Student: The target is an SRPBCC family protein from Nocardiaceae.

Target sequence: MATLTTMPKWFELQPCDESFLSTAPMINRFSVELPVSSETAWLEMTQAGALSWCTFITGSRYLTPQPLGVGTVRELSMMPSSIKAKEHYFLWDETPNNHYHNTFYVSELTAPGLHRFAEDVLIEQLSAGSRLTWTFAIEPKPGFRAPLRFGSAIITNALRRTVKETKTYFDGLSARSHN

Starting minibinder: MEKPVKVSSATVTPKDENGNEVVEVKIELEDGTVIESRNGEDVATSERGRVIRLLASPFGVFLIVVEVDGRRYVIAVALSEDGEYKLQQEARLD

Tutor: All structures and binding effects here are computed, not measured, and may be mistaken.

Student: Phe59, in a binder loop, rests against the target's Phe56, Ile57, Phe136 and Leu159. Is Phe59Tyr a gain, a loss or neutral for binding?

Tutor: A predicted gain, and it becomes the reference. Tyrosine stays among hydrophobic neighbors, reaches target Phe117 and Thr162, and hydrogen-bonds to target Glu119. Its hydroxyl probably helps by satisfying an acid in an otherwise greasy pocket. Elsewhere, binder Glu21 loses its salt bridge to target Lys84.

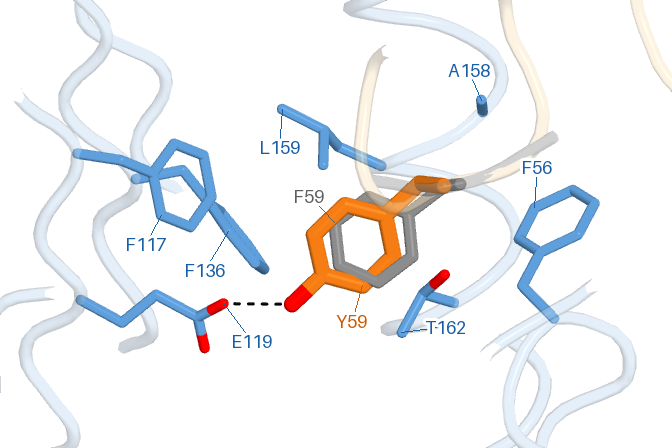
Phe59Tyr, with the old side chain gray, the new one orange, and target residues including Glu119, Phe136 and Leu159 blue. The close-ups each come from a single predicted structure, whose polar contacts are dashed; the description keeps to bonds found in a majority of the models.

Student: Arg53, on the binder's fourth strand, touches target Phe144. Can Arg53Tyr be regarded as beneficial?

Tutor: Yes, it is predicted to be, and it is carried forward. Tyr53 lies against target Phe144 and Gly113 and hydrogen-bonds to the Gly113 backbone, while the Glu21 salt bridge returns. A ring with a polar tip seems well suited to bridging these target loops.

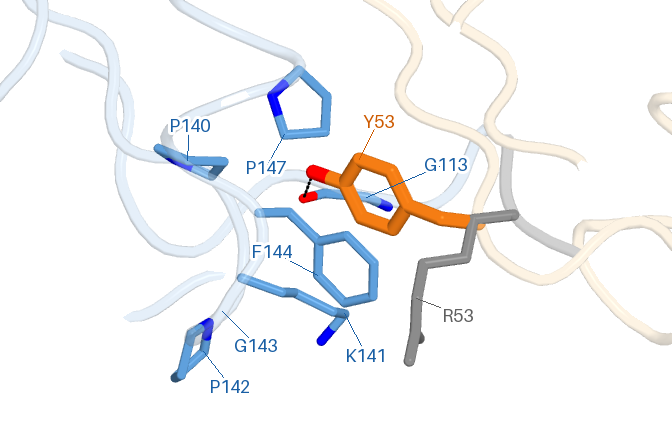
Arg53Tyr beside target Gly113, Lys141 and Phe144.

Student: Leu55, on the same strand, contacts target Gly113, Leu114 and Pro140. Is Leu55Arg likely to hurt the interaction?

Tutor: Yes, it is expected to hurt badly, so leucine stays. No reliable bound arrangement emerges, leaving no new contacts to read. A long, charged side chain probably cannot be accommodated in this nonpolar spot.

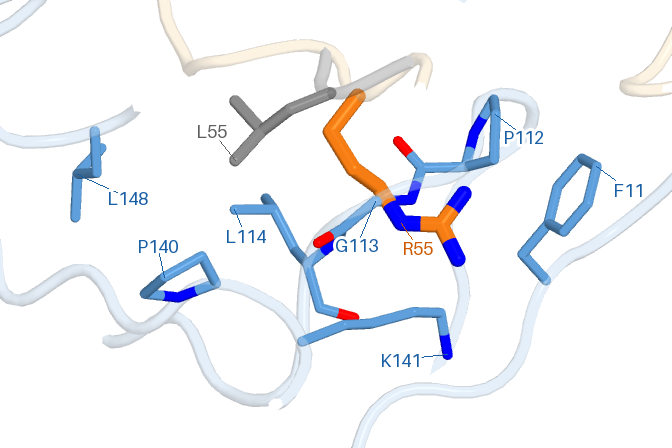
Leu55Arg laid onto the earlier design's pose, near target Gly113, Leu114 and Pro140.

Student: Binder Tyr59 now touches target Ile57, Phe136, Leu159 and Thr162 and bonds to Glu119. Would the reversion Tyr59Phe outcompete the reference?

Tutor: No, it is predicted to lose. The ring keeps much of its packing, but the Glu119 hydrogen bond disappears, as does a salt bridge from binder Glu81 to target Arg161. That supports a role for the hydroxyl.

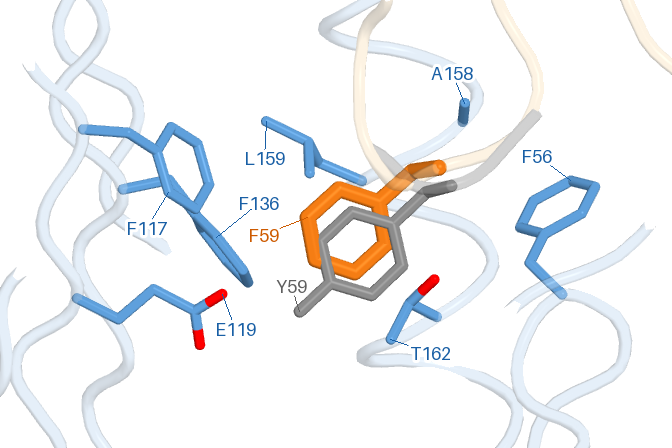
Tyr59Phe among target Phe56, Glu119, Phe136 and Leu159.

Student: Leu93, in the binder's tail, touches target Ala146 and Pro147. How would you label Leu93Phe: gain, loss or neutral?

Tutor: A computed loss, so Leu93 remains. Phenylalanine keeps those neighbors and also reaches target Phe150. The contacts do not explain the decline, but they show that touching more of the target need not help.

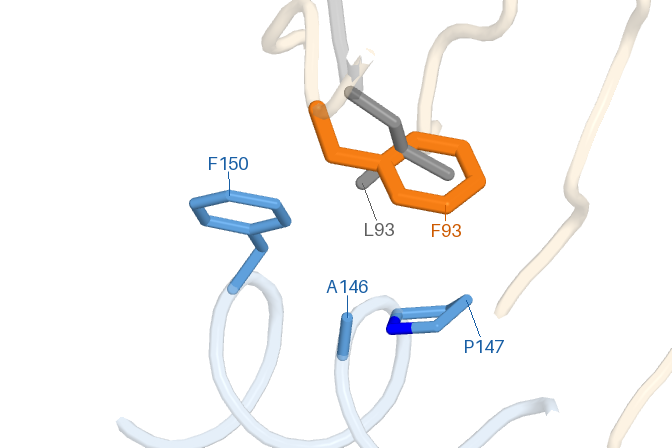
Leu93Phe beside target Ala146, Pro147 and Phe150.

Student: One mutant pairs Leu55Asp, facing target Gly113, Leu114 and Pro140, with Val74Ile on the sixth strand, where valine meets target Pro147 and Phe150. Is the pair beneficial?

Tutor: No, it is predicted to be strongly detrimental and is dropped. The complex has no dependable modelled structure. Burying a charge at position 55 is a plausible cause, echoing arginine there, but neither mutation is tested alone.

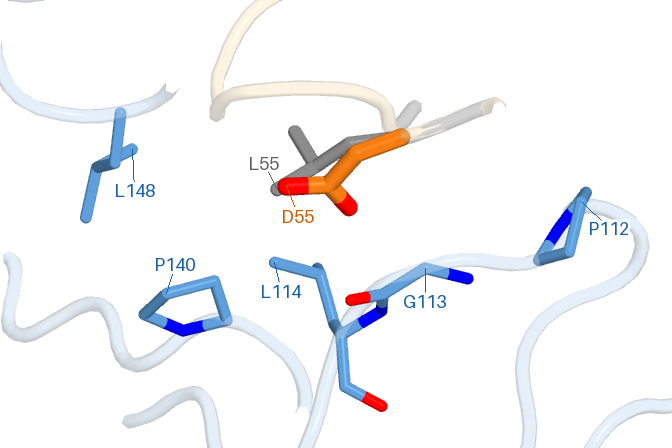
Leu55Asp laid onto the earlier design's pose, near target Gly113, Leu114 and Pro140.

Student: Binder Tyr53 bonds to the target's Gly113 backbone and leans on Phe144. Is Tyr53Leu likely to hurt?

Tutor: Yes, predicted binding is weaker, so tyrosine stays. Leucine still touches Phe144 but loses Gly113, and binder Glu81 loses its salt bridge to target Arg161. Hydrophobic contact alone seems insufficient here.

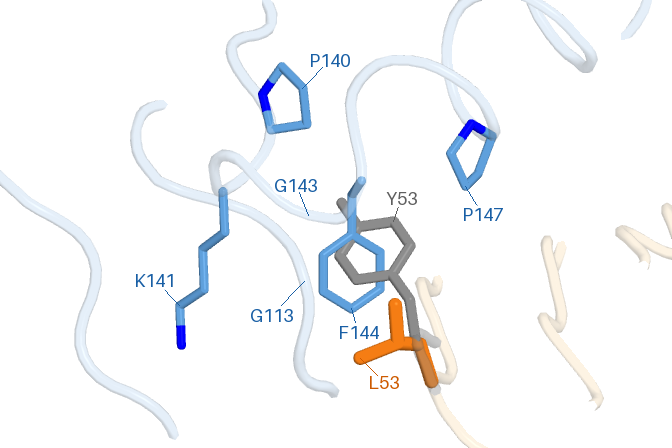
Tyr53Leu near target Gly113, Lys141 and Phe144.

Student: Ala56, on the binder's fourth strand, shares a backbone-to-backbone hydrogen bond with target Pro112. Would Ala56Ser outcompete the reference?

Tutor: Yes, the prediction is that it would, and it becomes the new reference. Serine keeps the same backbone bond, with no new contact appearing, so the contacts leave this gain unexplained.

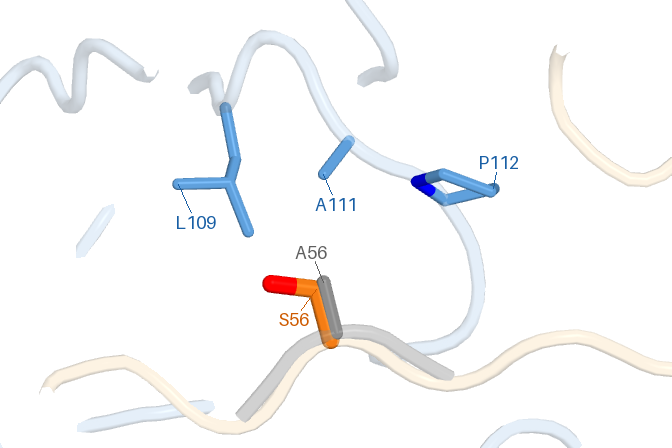
Ala56Ser beside target Leu109, Ala111 and Pro112.

Student: Binder Val74 sits against Pro147 and Phe150 on a target helix. Is Val74Ser a gain, a loss or neutral?

Tutor: A large predicted loss, so valine is kept. Serine retains Phe150 but loses Pro147, and more distant contacts go too, including binder Pro58 with target Leu114. A small polar group probably covers this hydrophobic helix face poorly.

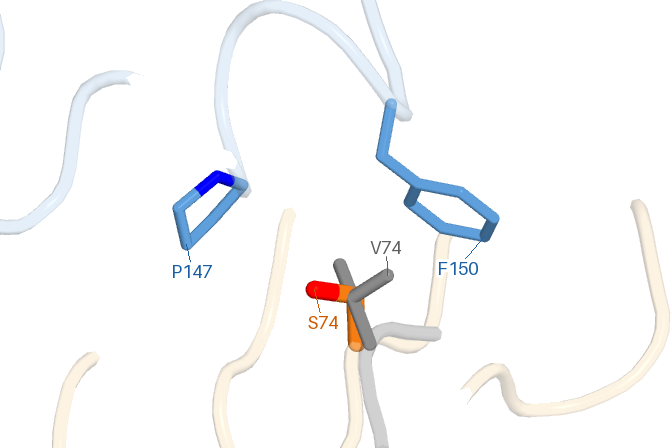
Val74Ser facing target Pro147 and Phe150.

Student: Binder Tyr59 bonds to target Glu119 amid Phe56, Ile57, Phe136, Leu159 and Thr162. Can Tyr59Arg be considered beneficial?

Tutor: No, it looks inconsequential in the prediction, and tyrosine stays. Arginine forms a salt bridge with Glu119 and a hydrogen bond to Thr162, but gives up Phe56 and Phe136. The polar gains may roughly offset the lost aromatic packing.

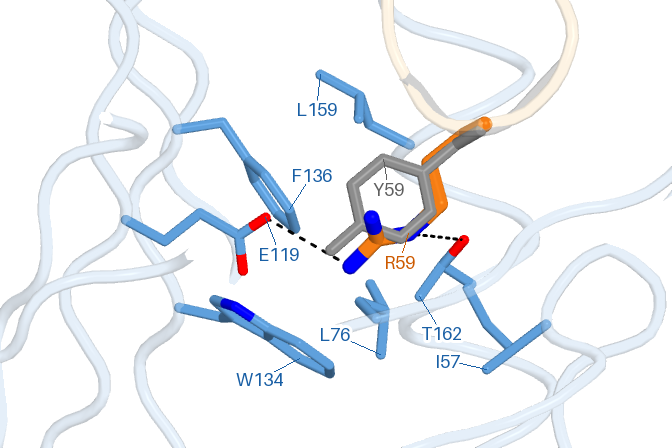
Tyr59Arg among target Ile57, Glu119, Phe136 and Thr162.

Student: Leu54, on the binder's fourth strand, touches target Pro112. Is Leu54Val likely to hurt the interaction?

Tutor: No, it is actually predicted to help, and it joins the reference. Valine still touches Pro112, while binder Tyr53 gains a hydrogen bond to the target's Lys141 backbone and binder Ser56 meets target Ala111. Valine favors strand conformations, so it may settle its neighbors into better positions.

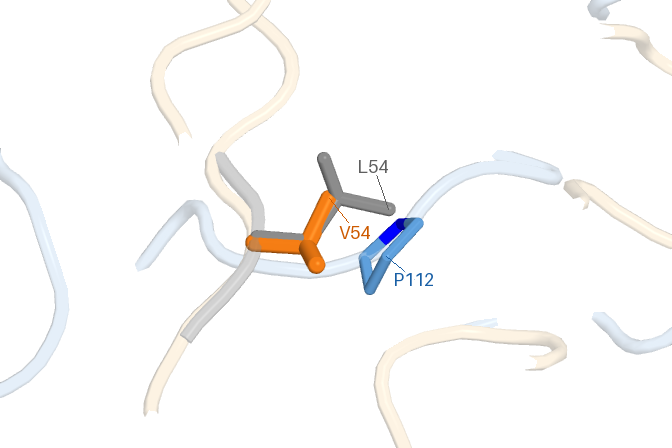
Leu54Val beside target Pro112.

Student: Gly40, in a binder loop, only grazes target Pro112. Would Gly40Asp outcompete the reference?

Tutor: No, it is expected to lose by a wide margin. Aspartate makes fuller contact with Pro112, which does not itself explain the drop. Perhaps the charge is poorly tolerated there, or the loop needs glycine's backbone freedom.

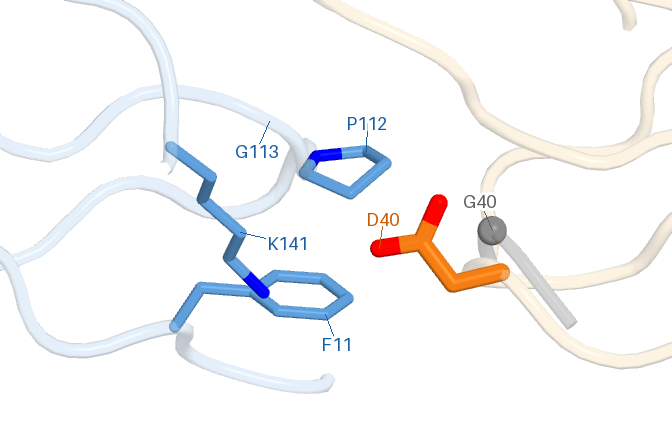
Gly40Asp near target Phe11, Pro112 and Lys141.

Student: In this reference, binder Tyr59 still bonds to target Glu119 and touches Ile57, Phe136, Leu159 and Thr162. Is Tyr59Phe now a gain, a loss or neutral?

Tutor: A predicted loss, this time a large one, so tyrosine remains. Phenylalanine keeps the other neighbors but loses Glu119, and binder Pro58 parts from target Leu114. Again, a polar partner for that glutamate appears to matter.

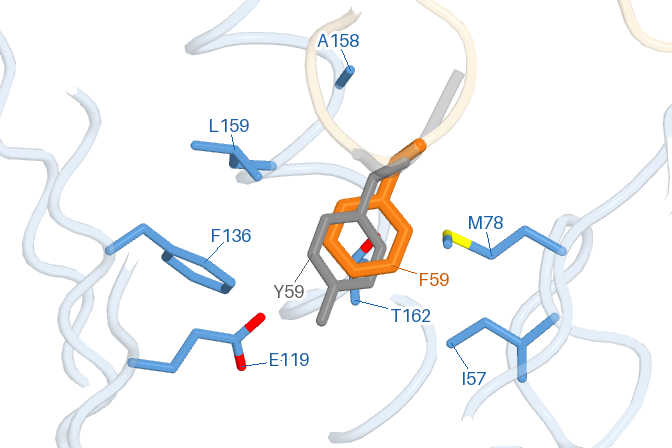
Tyr59Phe among target Ile57, Glu119, Phe136 and Leu159.

Student: Another mutant combines Asn18Asp, in a binder loop with no lasting target contact, and Glu90Tyr, where the seventh strand just brushes target Phe150. Is the combination beneficial?

Tutor: Yes, it is computed to be, and both mutations are kept. Asp18 makes no lasting contact either, and Tyr90 still only skims Phe150. The contacts offer no explanation, and neither mutation can be credited separately.

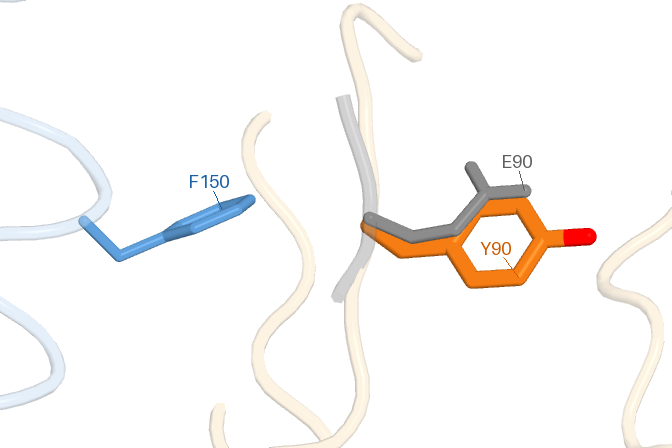
Glu90Tyr near target Phe150.

Student: Binder Tyr53 now bonds to the backbones of target Gly113 and Lys141 while touching Phe144. Is Tyr53Thr likely to hurt?

Tutor: Yes, severely by the prediction, so it is not kept. Threonine retains only Phe144, and new packing elsewhere, such as binder Leu63 against target Leu148, does not compensate. Its hydroxyl probably sits on too short a side chain to reach those backbones.

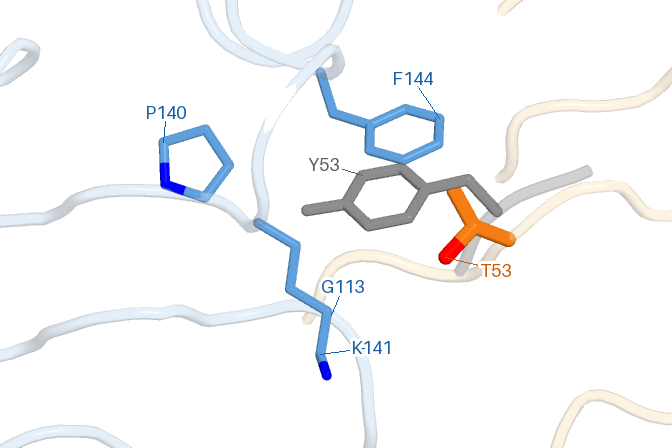
Tyr53Thr near target Gly113, Lys141 and Phe144.

Student: Leu79, on the binder's sixth strand, contacts target Phe56 and Met79. Would Leu79Val outcompete the reference?

Tutor: Plausibly not; they are predicted to be evenly matched, and leucine stays. Valine touches the same residues, suggesting that a somewhat smaller hydrophobic side chain is enough here.

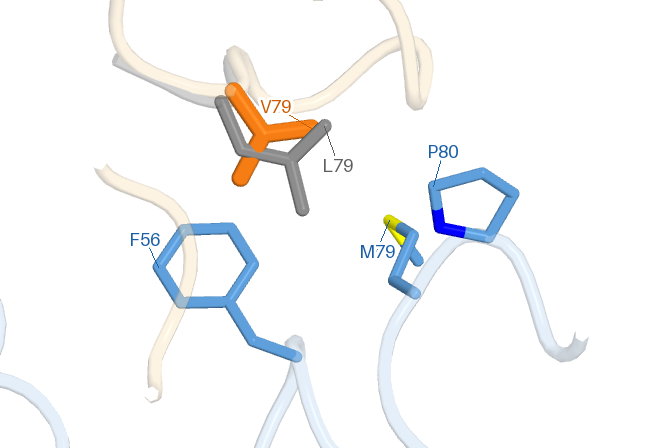
Leu79Val beside target Phe56, Met79 and Pro80.

Student: Tyr53Gln replaces the binder ring that links target Gly113, Lys141 and Phe144. Gain, loss or neutral?

Tutor: A large predicted loss, leaving the reference unchanged. Glutamine touches Phe144 but makes neither backbone bond, and binder Ile52 loses contact with Phe144. A flexible amide apparently cannot replace tyrosine's reach and rigid surface.

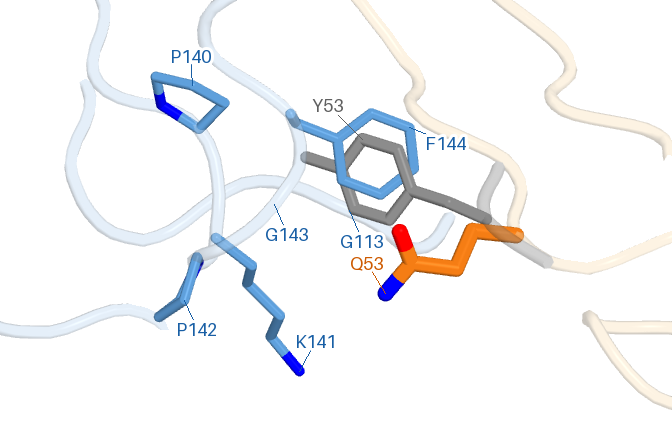
Tyr53Gln near target Gly113, Lys141 and Phe144.

Student: Which design is best overall?

Tutor: The one carrying Asn18Asp, Arg53Tyr, Leu54Val, Ala56Ser, Phe59Tyr and Glu90Tyr. It is predicted to bind far better than the starting design, and its interface is modelled with confidence.

Final sequence: MEKPVKVSSATVTPKDEDGNEVVEVKIELEDGTVIESRNGEDVATSERGRVIYVLSSPYGVFLIVVEVDGRRYVIAVALSEDGEYKLQQYARLD

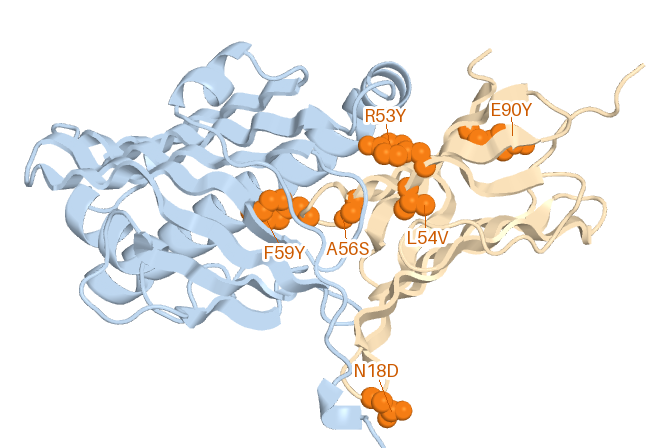
The whole final complex, with the target pale blue, the binder pale orange, and side chains that differ from the start as orange spheres.

Student: What does this target want from a binder?

Tutor: The predictions favor a largely hydrophobic sheet face with well-placed polar tips. At binder position 53, they prefer tyrosine, which touches target Phe144 and bonds to the Gly113 and Lys141 backbones. At position 59, they favor a partner for target Glu119: tyrosine supplies one along with aromatic packing, and arginine does about as well.

They also favor nonpolar side chains at binder position 55, against target Leu114 and Pro140, and at 74, against target Pro147 and Phe150. Leucine or valine serves at 79. Binder Val54 and Ser56 are preferred alongside target Pro112, and the Asp18 and Tyr90 pair helps for reasons that remain unclear.

The predictions argue against charge at binder position 55, serine at 74, aspartate in place of Gly40 and phenylalanine at 93. They also disfavor replacing the tyrosine at 53 or 59 with a side chain that keeps some packing but gives up its polar contacts.